# Editing a nanobody against a Microbacteriaceae TIR domain

The surface covered by the binder was a patch of helices and an adjoining loop on a TIR domain-containing protein from Microbacteriaceae. It offered two tryptophans, several charged side chains and some small nonpolar ones. The binder was a nanobody of 113 residues, whose three variable loops are called CDR1, CDR2 and CDR3.

Target sequence: MTKHIFLSFVEEDLALVRLFRGQAKNKKSALEFDDYSVKEPYNSTNATYIRSQISAKIRAASVTIVLIGDDTHKSEWVEWEIAKSVELGNKVIGVRLKAGVITPAALTNVRARVIGWDIDAIVLAIG

Starting nanobody: DVQLQASGGGSVQAGGSLRLSCVASQNLDDFFAMGWYRQVPGSQRERVALIIDGLTLYAGSVEGRFTISRDNAKNSIYLQMNNLKPEDSAVYYCRARGLKPYWGQGTQVTVSS

Computed backbone of the complex, before any changes:
């Protein structure tokens, strides 16, 4: 069964995120990822519009995966995406992109599983 | 342009309490994240407490002792700091995040043994 995944990550990790997505595609996994989150500023107004766009993508998914690099724990957008994902009923897990990363406090607060970068294990963890 | 005015710092003995206040120049609903950070000389600012859409998050070193809250009518966020320790001595900054981040000026907290 195909799972629709919202990926939450920071722009600093984009190269690793592309590798992660490519690895999942190469394994022909049942993971179907949305487009990347829109985080570019809209000049006119506003975080409200950006939040509405991201909320729609989260609502369309059943699982949120937070890809954790060196800077992910500092990102208010990532932590907001975690909070919104729980509010909207998604299963939330964290995936470490490298050793030694700091888990975002919002993941710990919601008691989300945090696992390593292993596509087969990730597919099993999301069910 | 958003302005944040922090206040409420001071000197207290260990075990004491302080309440920090931060007043924003506009409605708090314009921000999706609001919080308090602290900095000792020579170190980076560290996050102490954060509100995101009703979720509150705390640094482990202050959990159970500090409480962040907001009052939309007063455009204000607060940090209630109880059972203060000398390690809590720092300059405290409020921060609000909308499209971009905004910082208040710091308020000094000094805790003596």
């Amino acid at each position: 069964m195909t799972k629709h995944i919202f990926l939450s990550f920071v722009e600093e990790d984009l190269a690793l995120v592309r590798l992660f997505r490519g690895q999942a595609k190469n394994k022909k996994s049942a993971l179907e990822f949305d487009d990347y989150s829109v985080k570019e500023p809209y000049n006119s107004t506003n975080a409200t519009y950006i939040r509405s766009q991201i909320s729609a993508k989260i609502r369309a998914a059943s699982v949120t995966i937070v890809l954790i690099g060196d800077d992910t724990h500092k990102s208010e957008w990532v932590e907001w995406e975690i909070a919104k994902s729980v509010e909207l009923g998604n299963k939330v897990i964290g995936v470490r992109l490298k050793a030694g990363v700091i888990t975002p406090a919002a993941l710990t607060n919601v008691r989300a599983r945090v696992i390593g970068w292993d596509i087969d294990a990730i597919v099993l963890a999301i069910g | 342009d958003v302005q944040l005015q922090a206040s409420g710092g001071g000197s207290v003995q260990a075990g004491g309490s302080l309440r920090l206040s931060c007043v924003a120049s506009q409605n708090l609903d314009d921000f999706f994240a609001m919080g308090w950070y602290r900095q000792v000389p020579g170190s980076q600012r560290e996050r102490v407490a954060l509100i995101i859409d009703g979720l509150t998050l705390y640094a482990g070193s202050v959990e159970g002792r500090f409480t962040i809250s907001r009052d939309n009518a007063k455009n204000s966020i607060y940090l209630q700091m109880n059972n203060l320790k000398p390690e809590d001595s720092a300059v405290y900054y409020c921060r609000a995040r909308g499209l971009k981040p905004y910082w208040g000026q710091g308020t000094q907290v000094t805790v003596s043994s």

All structures and binding changes here were computed, not measured. Numbering runs sequentially along each chain, without antibody conventions. Every edit was made in the nanobody, and each variant was compared with the parent sequence, meaning the best design up to that point.

Variant 1. D53M and L55I altered CDR2, where D53 had a salt bridge to target R51 and a hydrogen bond to target W80, and L55 rested on target A83. Binding was predicted to fall. No reliable pose emerged, so new contacts could not be read. Methionine cannot form a salt bridge and isoleucine branches closer to the backbone than leucine, so either edit might have mattered.

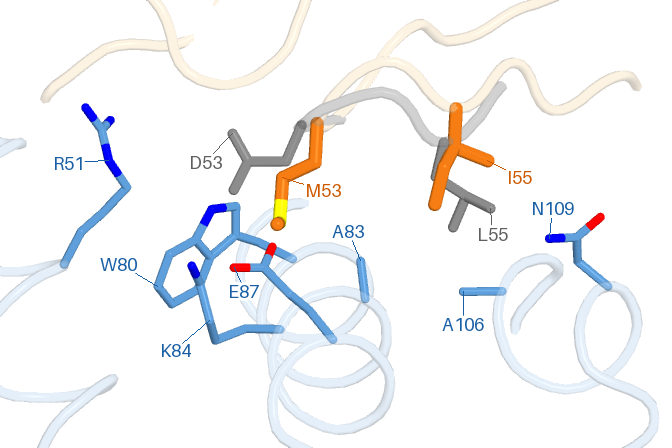
D53M and L55I near target R51, W80 and A83, with old side chains gray, new ones orange and target residues blue. These views use one predicted model apiece and draw its polar contacts as dashes; a bond that most other predictions lack is treated as absent in the text.

Variant 2. I52F enlarged a CDR2 residue lying against target E79 and W80, while R97V removed a CDR3 arginine salt-bridged to target E76. The modelled binder held the target much less firmly, and its placement was uncertain. Crowding by the ring and loss of the charge pair were both plausible causes.

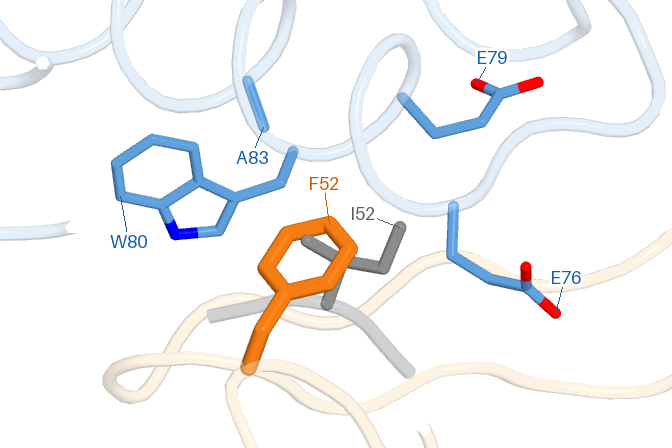
I52F beside target E76, E79 and W80.

Variant 3. L57I reshaped a CDR2 leucine touching target A105, A106 and N109, and R97D reversed the charge paired with target E76. Predicted binding went down sharply, with no dependable pose. An aspartate would probably repel E76, though its effect was not separated from that of L57I.

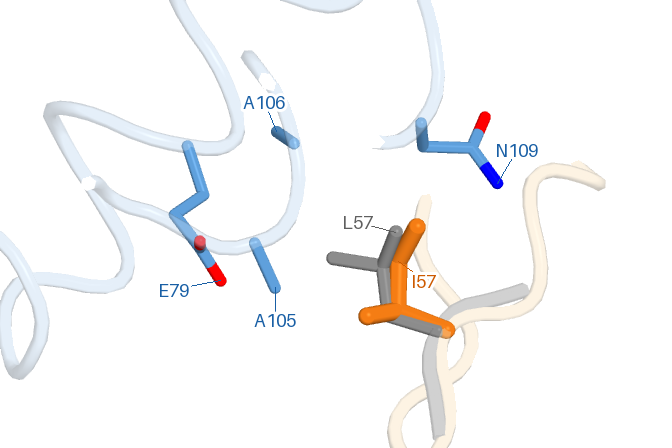
L57I, overlaid on the parent pose, near target A105, A106 and N109.

Variant 4. D29S and A33F changed CDR1, where D29 grazed target R51 and A33 sat against target E76. The computed result was far weaker binding and no settled position. A space suited to alanine's methyl group may have been too small for a phenyl ring.

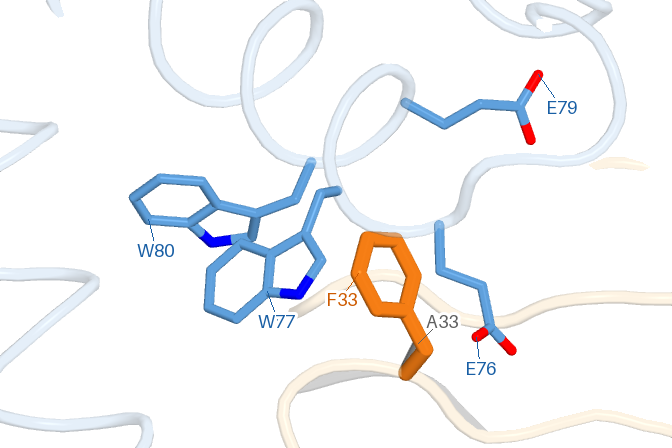
A33F, overlaid on the parent pose, near target E76, W77 and W80.

Variant 5. D53M again replaced the partner of target R51 and W80, this time with L57P at the contact with target A105, A106 and N109. The predicted change was a large decrease in binding. The pose was unresolved, but proline restricts the backbone and lacks an amide hydrogen, so it may have distorted CDR2.

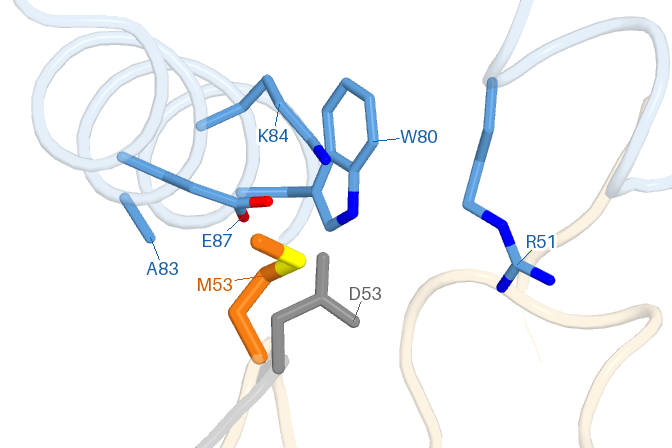
D53M near target R51, W80 and K84.

Variant 6. I52K put a positive charge where isoleucine had met target E79 and W80, and T56N changed a CDR2 residue that only brushed target N109. Binding was expected to fall steeply, and no trustworthy pose appeared. Lysine might seem a natural partner for E79, but it was perhaps too long and too polar for the space beside W80.

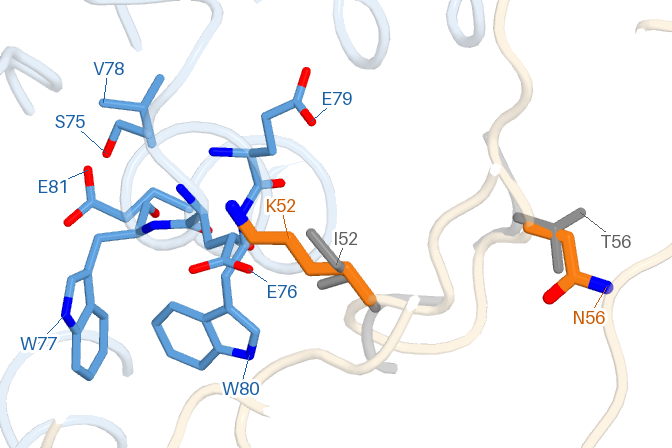
I52K and T56N, overlaid on the parent pose, with target E76, E79 and W80.

Variant 7. I52Y tried tyrosine at the same contact with target E79 and W80, again with T56N near target N109. In the prediction, the binder held on far less firmly and had no clear placement. Aromatic rings can stack on tryptophan, but only given room, which this position seemed to lack.

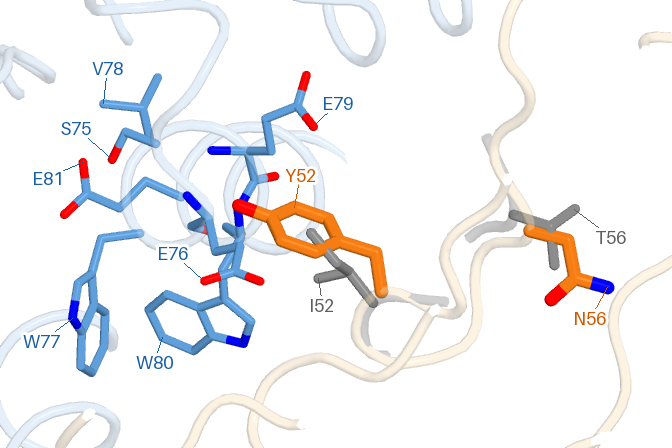
I52Y and T56N, overlaid on the parent pose, with target E76, E79 and W80.

Variant 8. I52F returned to the contact with target E79 and W80, joined by G98M at a CDR3 glycine just within reach of target A47 and W77. Modelled binding dropped a long way, leaving the pose uncertain. Both edits added considerable bulk, and either could have pushed the surfaces apart.

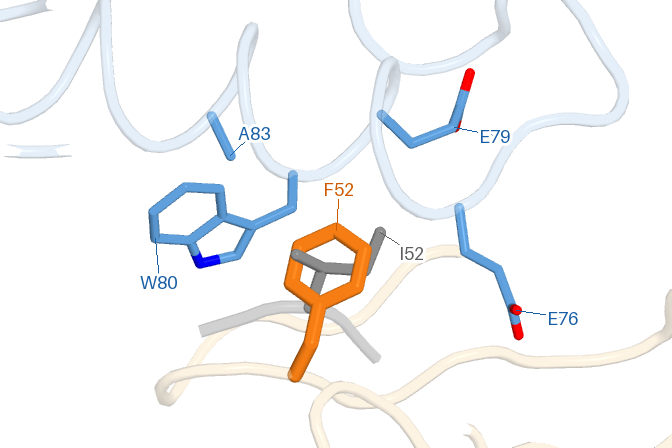
I52F near target E79, W80 and A83.

Variant 9. F32G removed a CDR1 ring nestled among target A47, R51, E76, W77 and W80, while I52M changed the neighbor of target E79 and W80. The calculation gave much weaker binding and no credible pose. Glycine probably left a hollow in the middle of the interface.

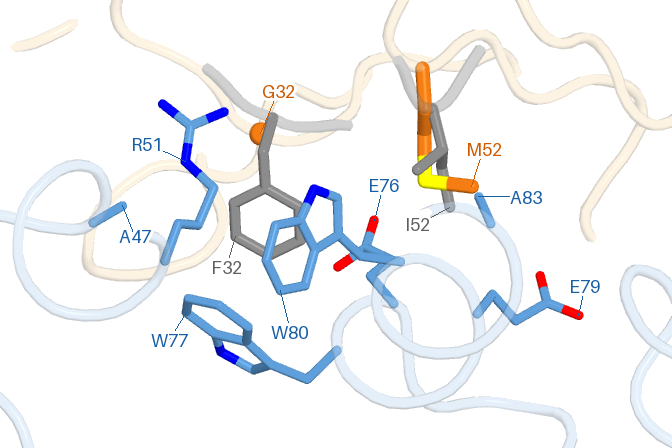
F32G and I52M, overlaid on the parent pose, near target R51, W77 and W80.

Variant 10. F32S put a small polar residue in that same central position, and D53Y replaced the aspartate bonded to target R51 and W80. A large decrease in binding was predicted, with no stable placement. Serine would cover little of the tryptophans, and tyrosine may have been too bulky at position 53.

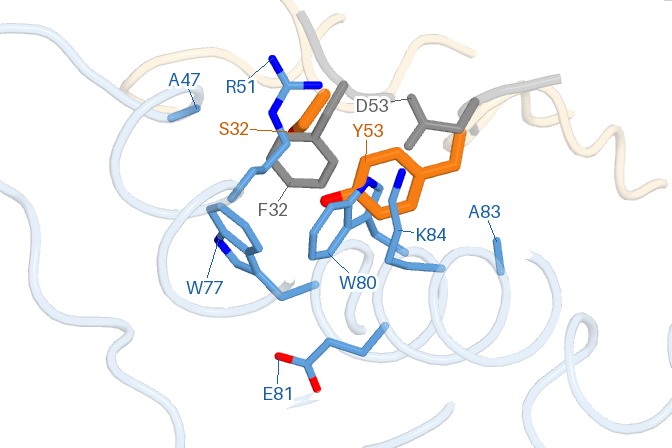
D53Y and F32S, overlaid on the parent pose, near target R51, W77 and W80.

Variant 11. I52M changed the residue against target E79 and W80, and R95N removed another CDR3 salt bridge to target E76. Binding was expected to fall greatly, and the pose was indeterminate. Methionine may have been too long for its space, or asparagine too short to reach E76.

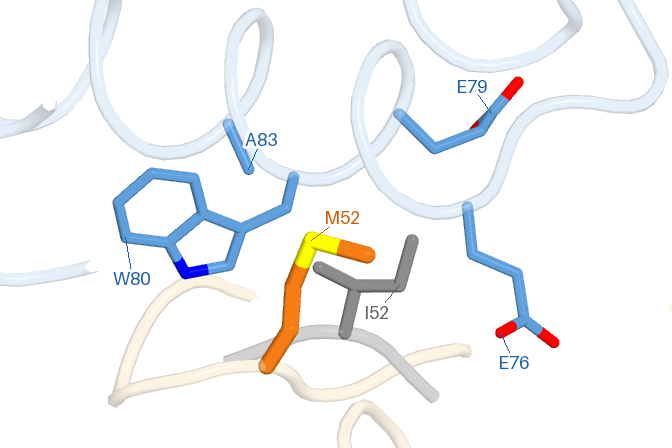
I52M beside target E76, E79 and W80.

Variant 12. D53Y and L57H put rings into CDR2, at the bonds to target R51 and W80 and the contact with target A105, A106 and N109. The predicted grip was much looser, with no well-defined pose. Besides any crowding from tyrosine, polar histidine was probably a poorer match than leucine for two alanines.

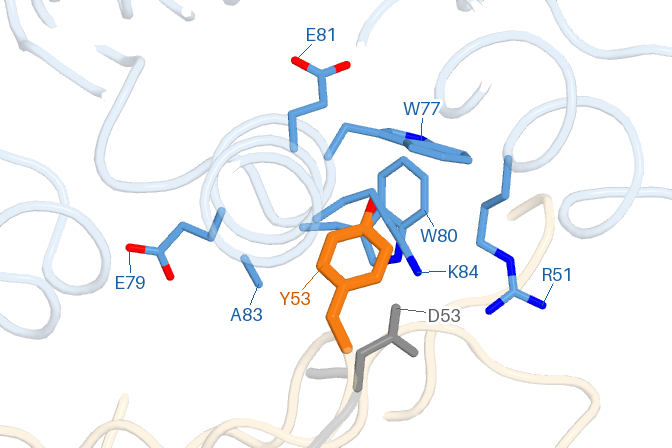
D53Y, overlaid on the parent pose, near target R51, W80 and K84.

Variant 13. L57I kept a nonpolar residue by target A105, A106 and N109, and R95K kept the positive charge paired with target E76. Computed binding went down, and no reliable pose remained to explain why. Since both edits preserved chemical character, side-chain shape may have mattered.

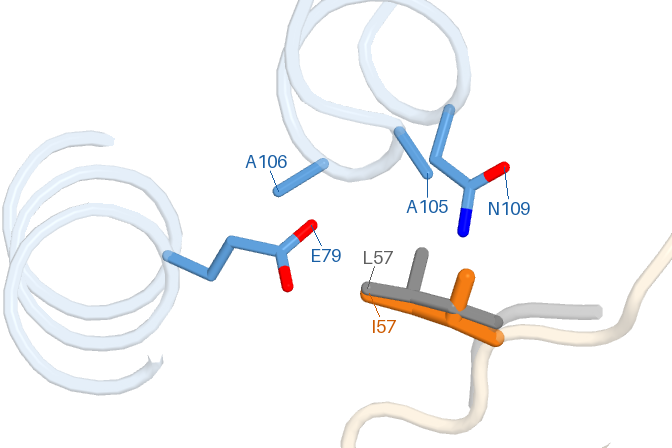
L57I near target A105, A106 and N109.

Variant 14. I52V trimmed a carbon from the residue against target E79 and W80, and L99I altered a CDR3 leucine that skimmed target N46, A47 and I50. The computed outcome was far tighter binding, and this became the parent sequence. V52 kept both contacts, while I99 pressed against target T45, N46, A47 and I50. Binder D53 lost its salt bridge to R51 and its hydrogen bond to W80. Closer nonpolar fit apparently outweighed those losses, though neither edit could be credited alone.

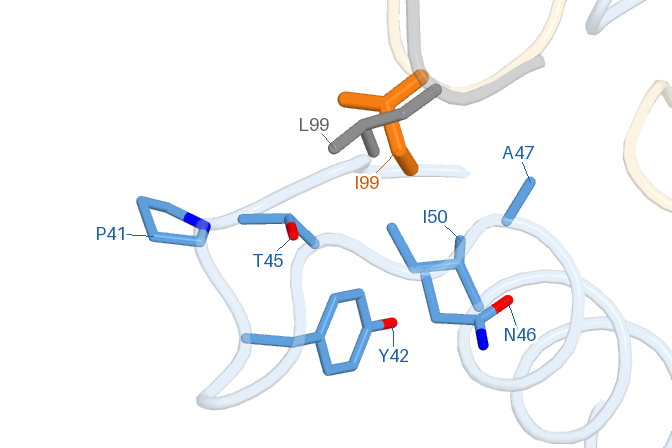
L99I near target T45, N46, A47 and I50.

Variant 15. A33K replaced the alanine against target E76, and V52H the valine against target E79 and W80. The predicted change was a large decrease, with the binder's position unresolved. As before, larger residues seemed to fit poorly at these sites, even with acidic partners nearby.

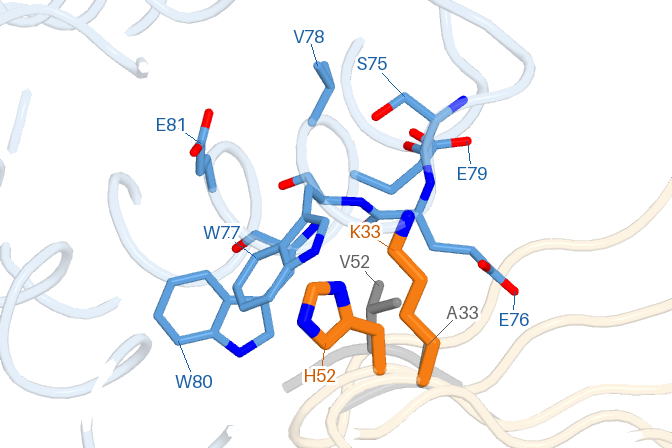
V52H and A33K, overlaid on the parent pose, near target E76, E79 and W80.

Variant 16. D53G removed an aspartate that now lay on target W80, paired with target K84 and sat near the like charge of target E87. T56N accompanied it, at the faint contact with target N109. Binding was expected to rise, and both edits were carried forward. G53 only grazed W80 and A83, and N56 still just brushed N109. Relief of crowding or repulsion may have repaid the lost salt bridge, although D53G was not tested alone.

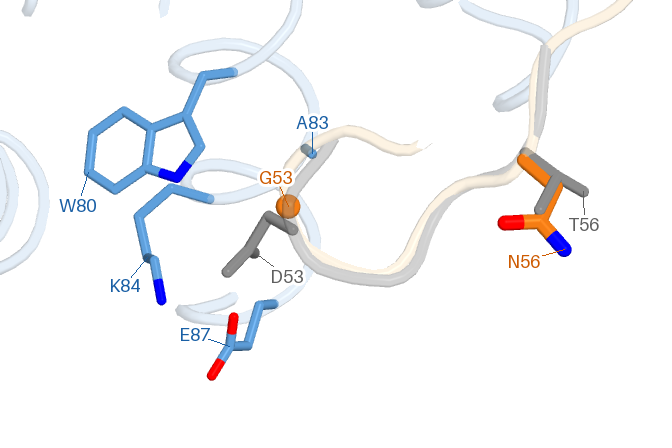
D53G and T56N, with target W80, A83, K84 and E87.

Variant 17. F32I replaced the ring against target R51, E76, W77 and W80, and G98A added a methyl group where glycine had scarcely reached target A47. The modelled binder held the target more firmly and became the parent sequence. I32 kept those contacts, and A98 settled on target T45 and N46. Binder V2 took up packing on T45 as I99 lost it, while binder Q26 and D30 gained hydrogen bonds to the T45 backbone and N46, respectively. Together the edits seemed to seat the binder more closely on the target's loop.

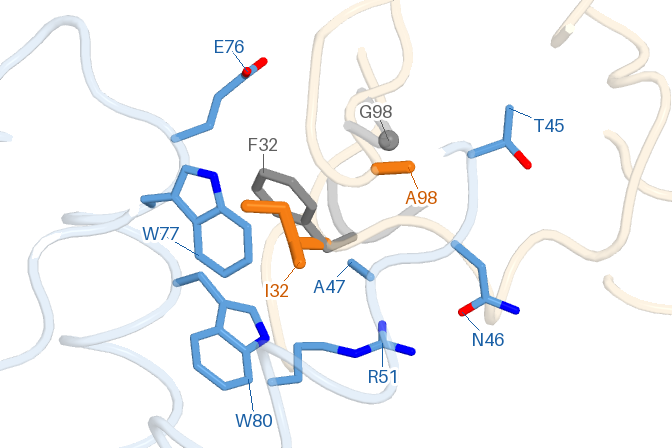
F32I and G98A near target T45, N46, W77 and W80.

Variant 18. R95Q neutralized an arginine salt-bridged to target E76, and Y102H changed a CDR3 residue lightly touching target S44 and T45. Predicted binding stayed about the same, so the parent sequence was kept. Q95 and binder Y37 both hydrogen-bonded to E76, and H102 remained peripheral. The backbone of binder I99 gained a hydrogen bond to target W77, which binder R97 stopped packing against. The new hydrogen bonds may have offset the lost charge pair.

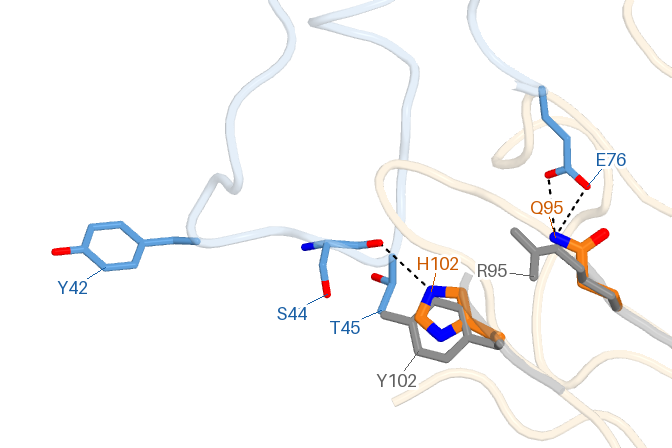
Y102H and R95Q near target S44, T45 and E76.

The best design was variant 17, carrying F32I, I52V, D53G, T56N, G98A and L99I. It had a confidently modelled interface and was predicted to bind far better than the starting nanobody.

Final sequence: DVQLQASGGGSVQAGGSLRLSCVASQNLDDFIAMGWYRQVPGSQRERVALIVGGLNLYAGSVEGRFTISRDNAKNSIYLQMNNLKPEDSAVYYCRARAIKPYWGQGTQVTVSS

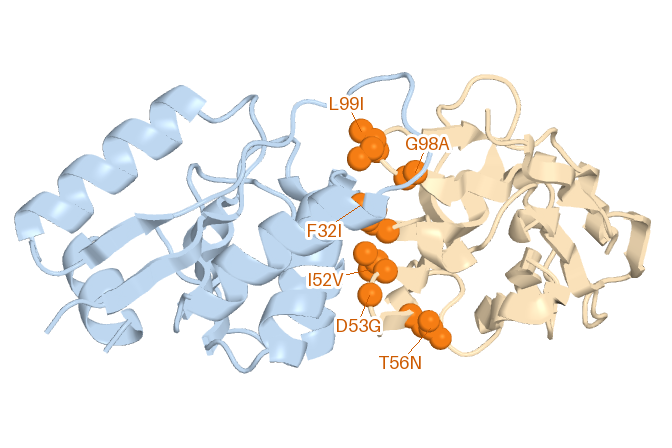
The final complex, with the target pale blue, the binder pale orange and side chains that differ from the start as orange spheres.

At the center of this site, around target W77 and W80, the predictions favored compact nonpolar side chains: isoleucine at binder position 32, valine at 52 and alanine at 33. Against the target loop and the nearby A47 and I50, they favored alanine at 98 and isoleucine at 99, supported by CDR1 hydrogen bonds. Binder leucines 55 and 57 covered target A83, A105 and A106, and glycine suited position 53. Target E76 paired with binder R95 and R97, though glutamine was tolerated at 95, and target E79 paired with the binder's framework R47.

The predictions disfavored variants with long or ring-bearing residues at 33, 52 or 53, methionine at 98, very small residues at 32, or replacements at 57 or 97. Because every edit came with a partner, these are patterns across variants, and no single substitution's effect was established.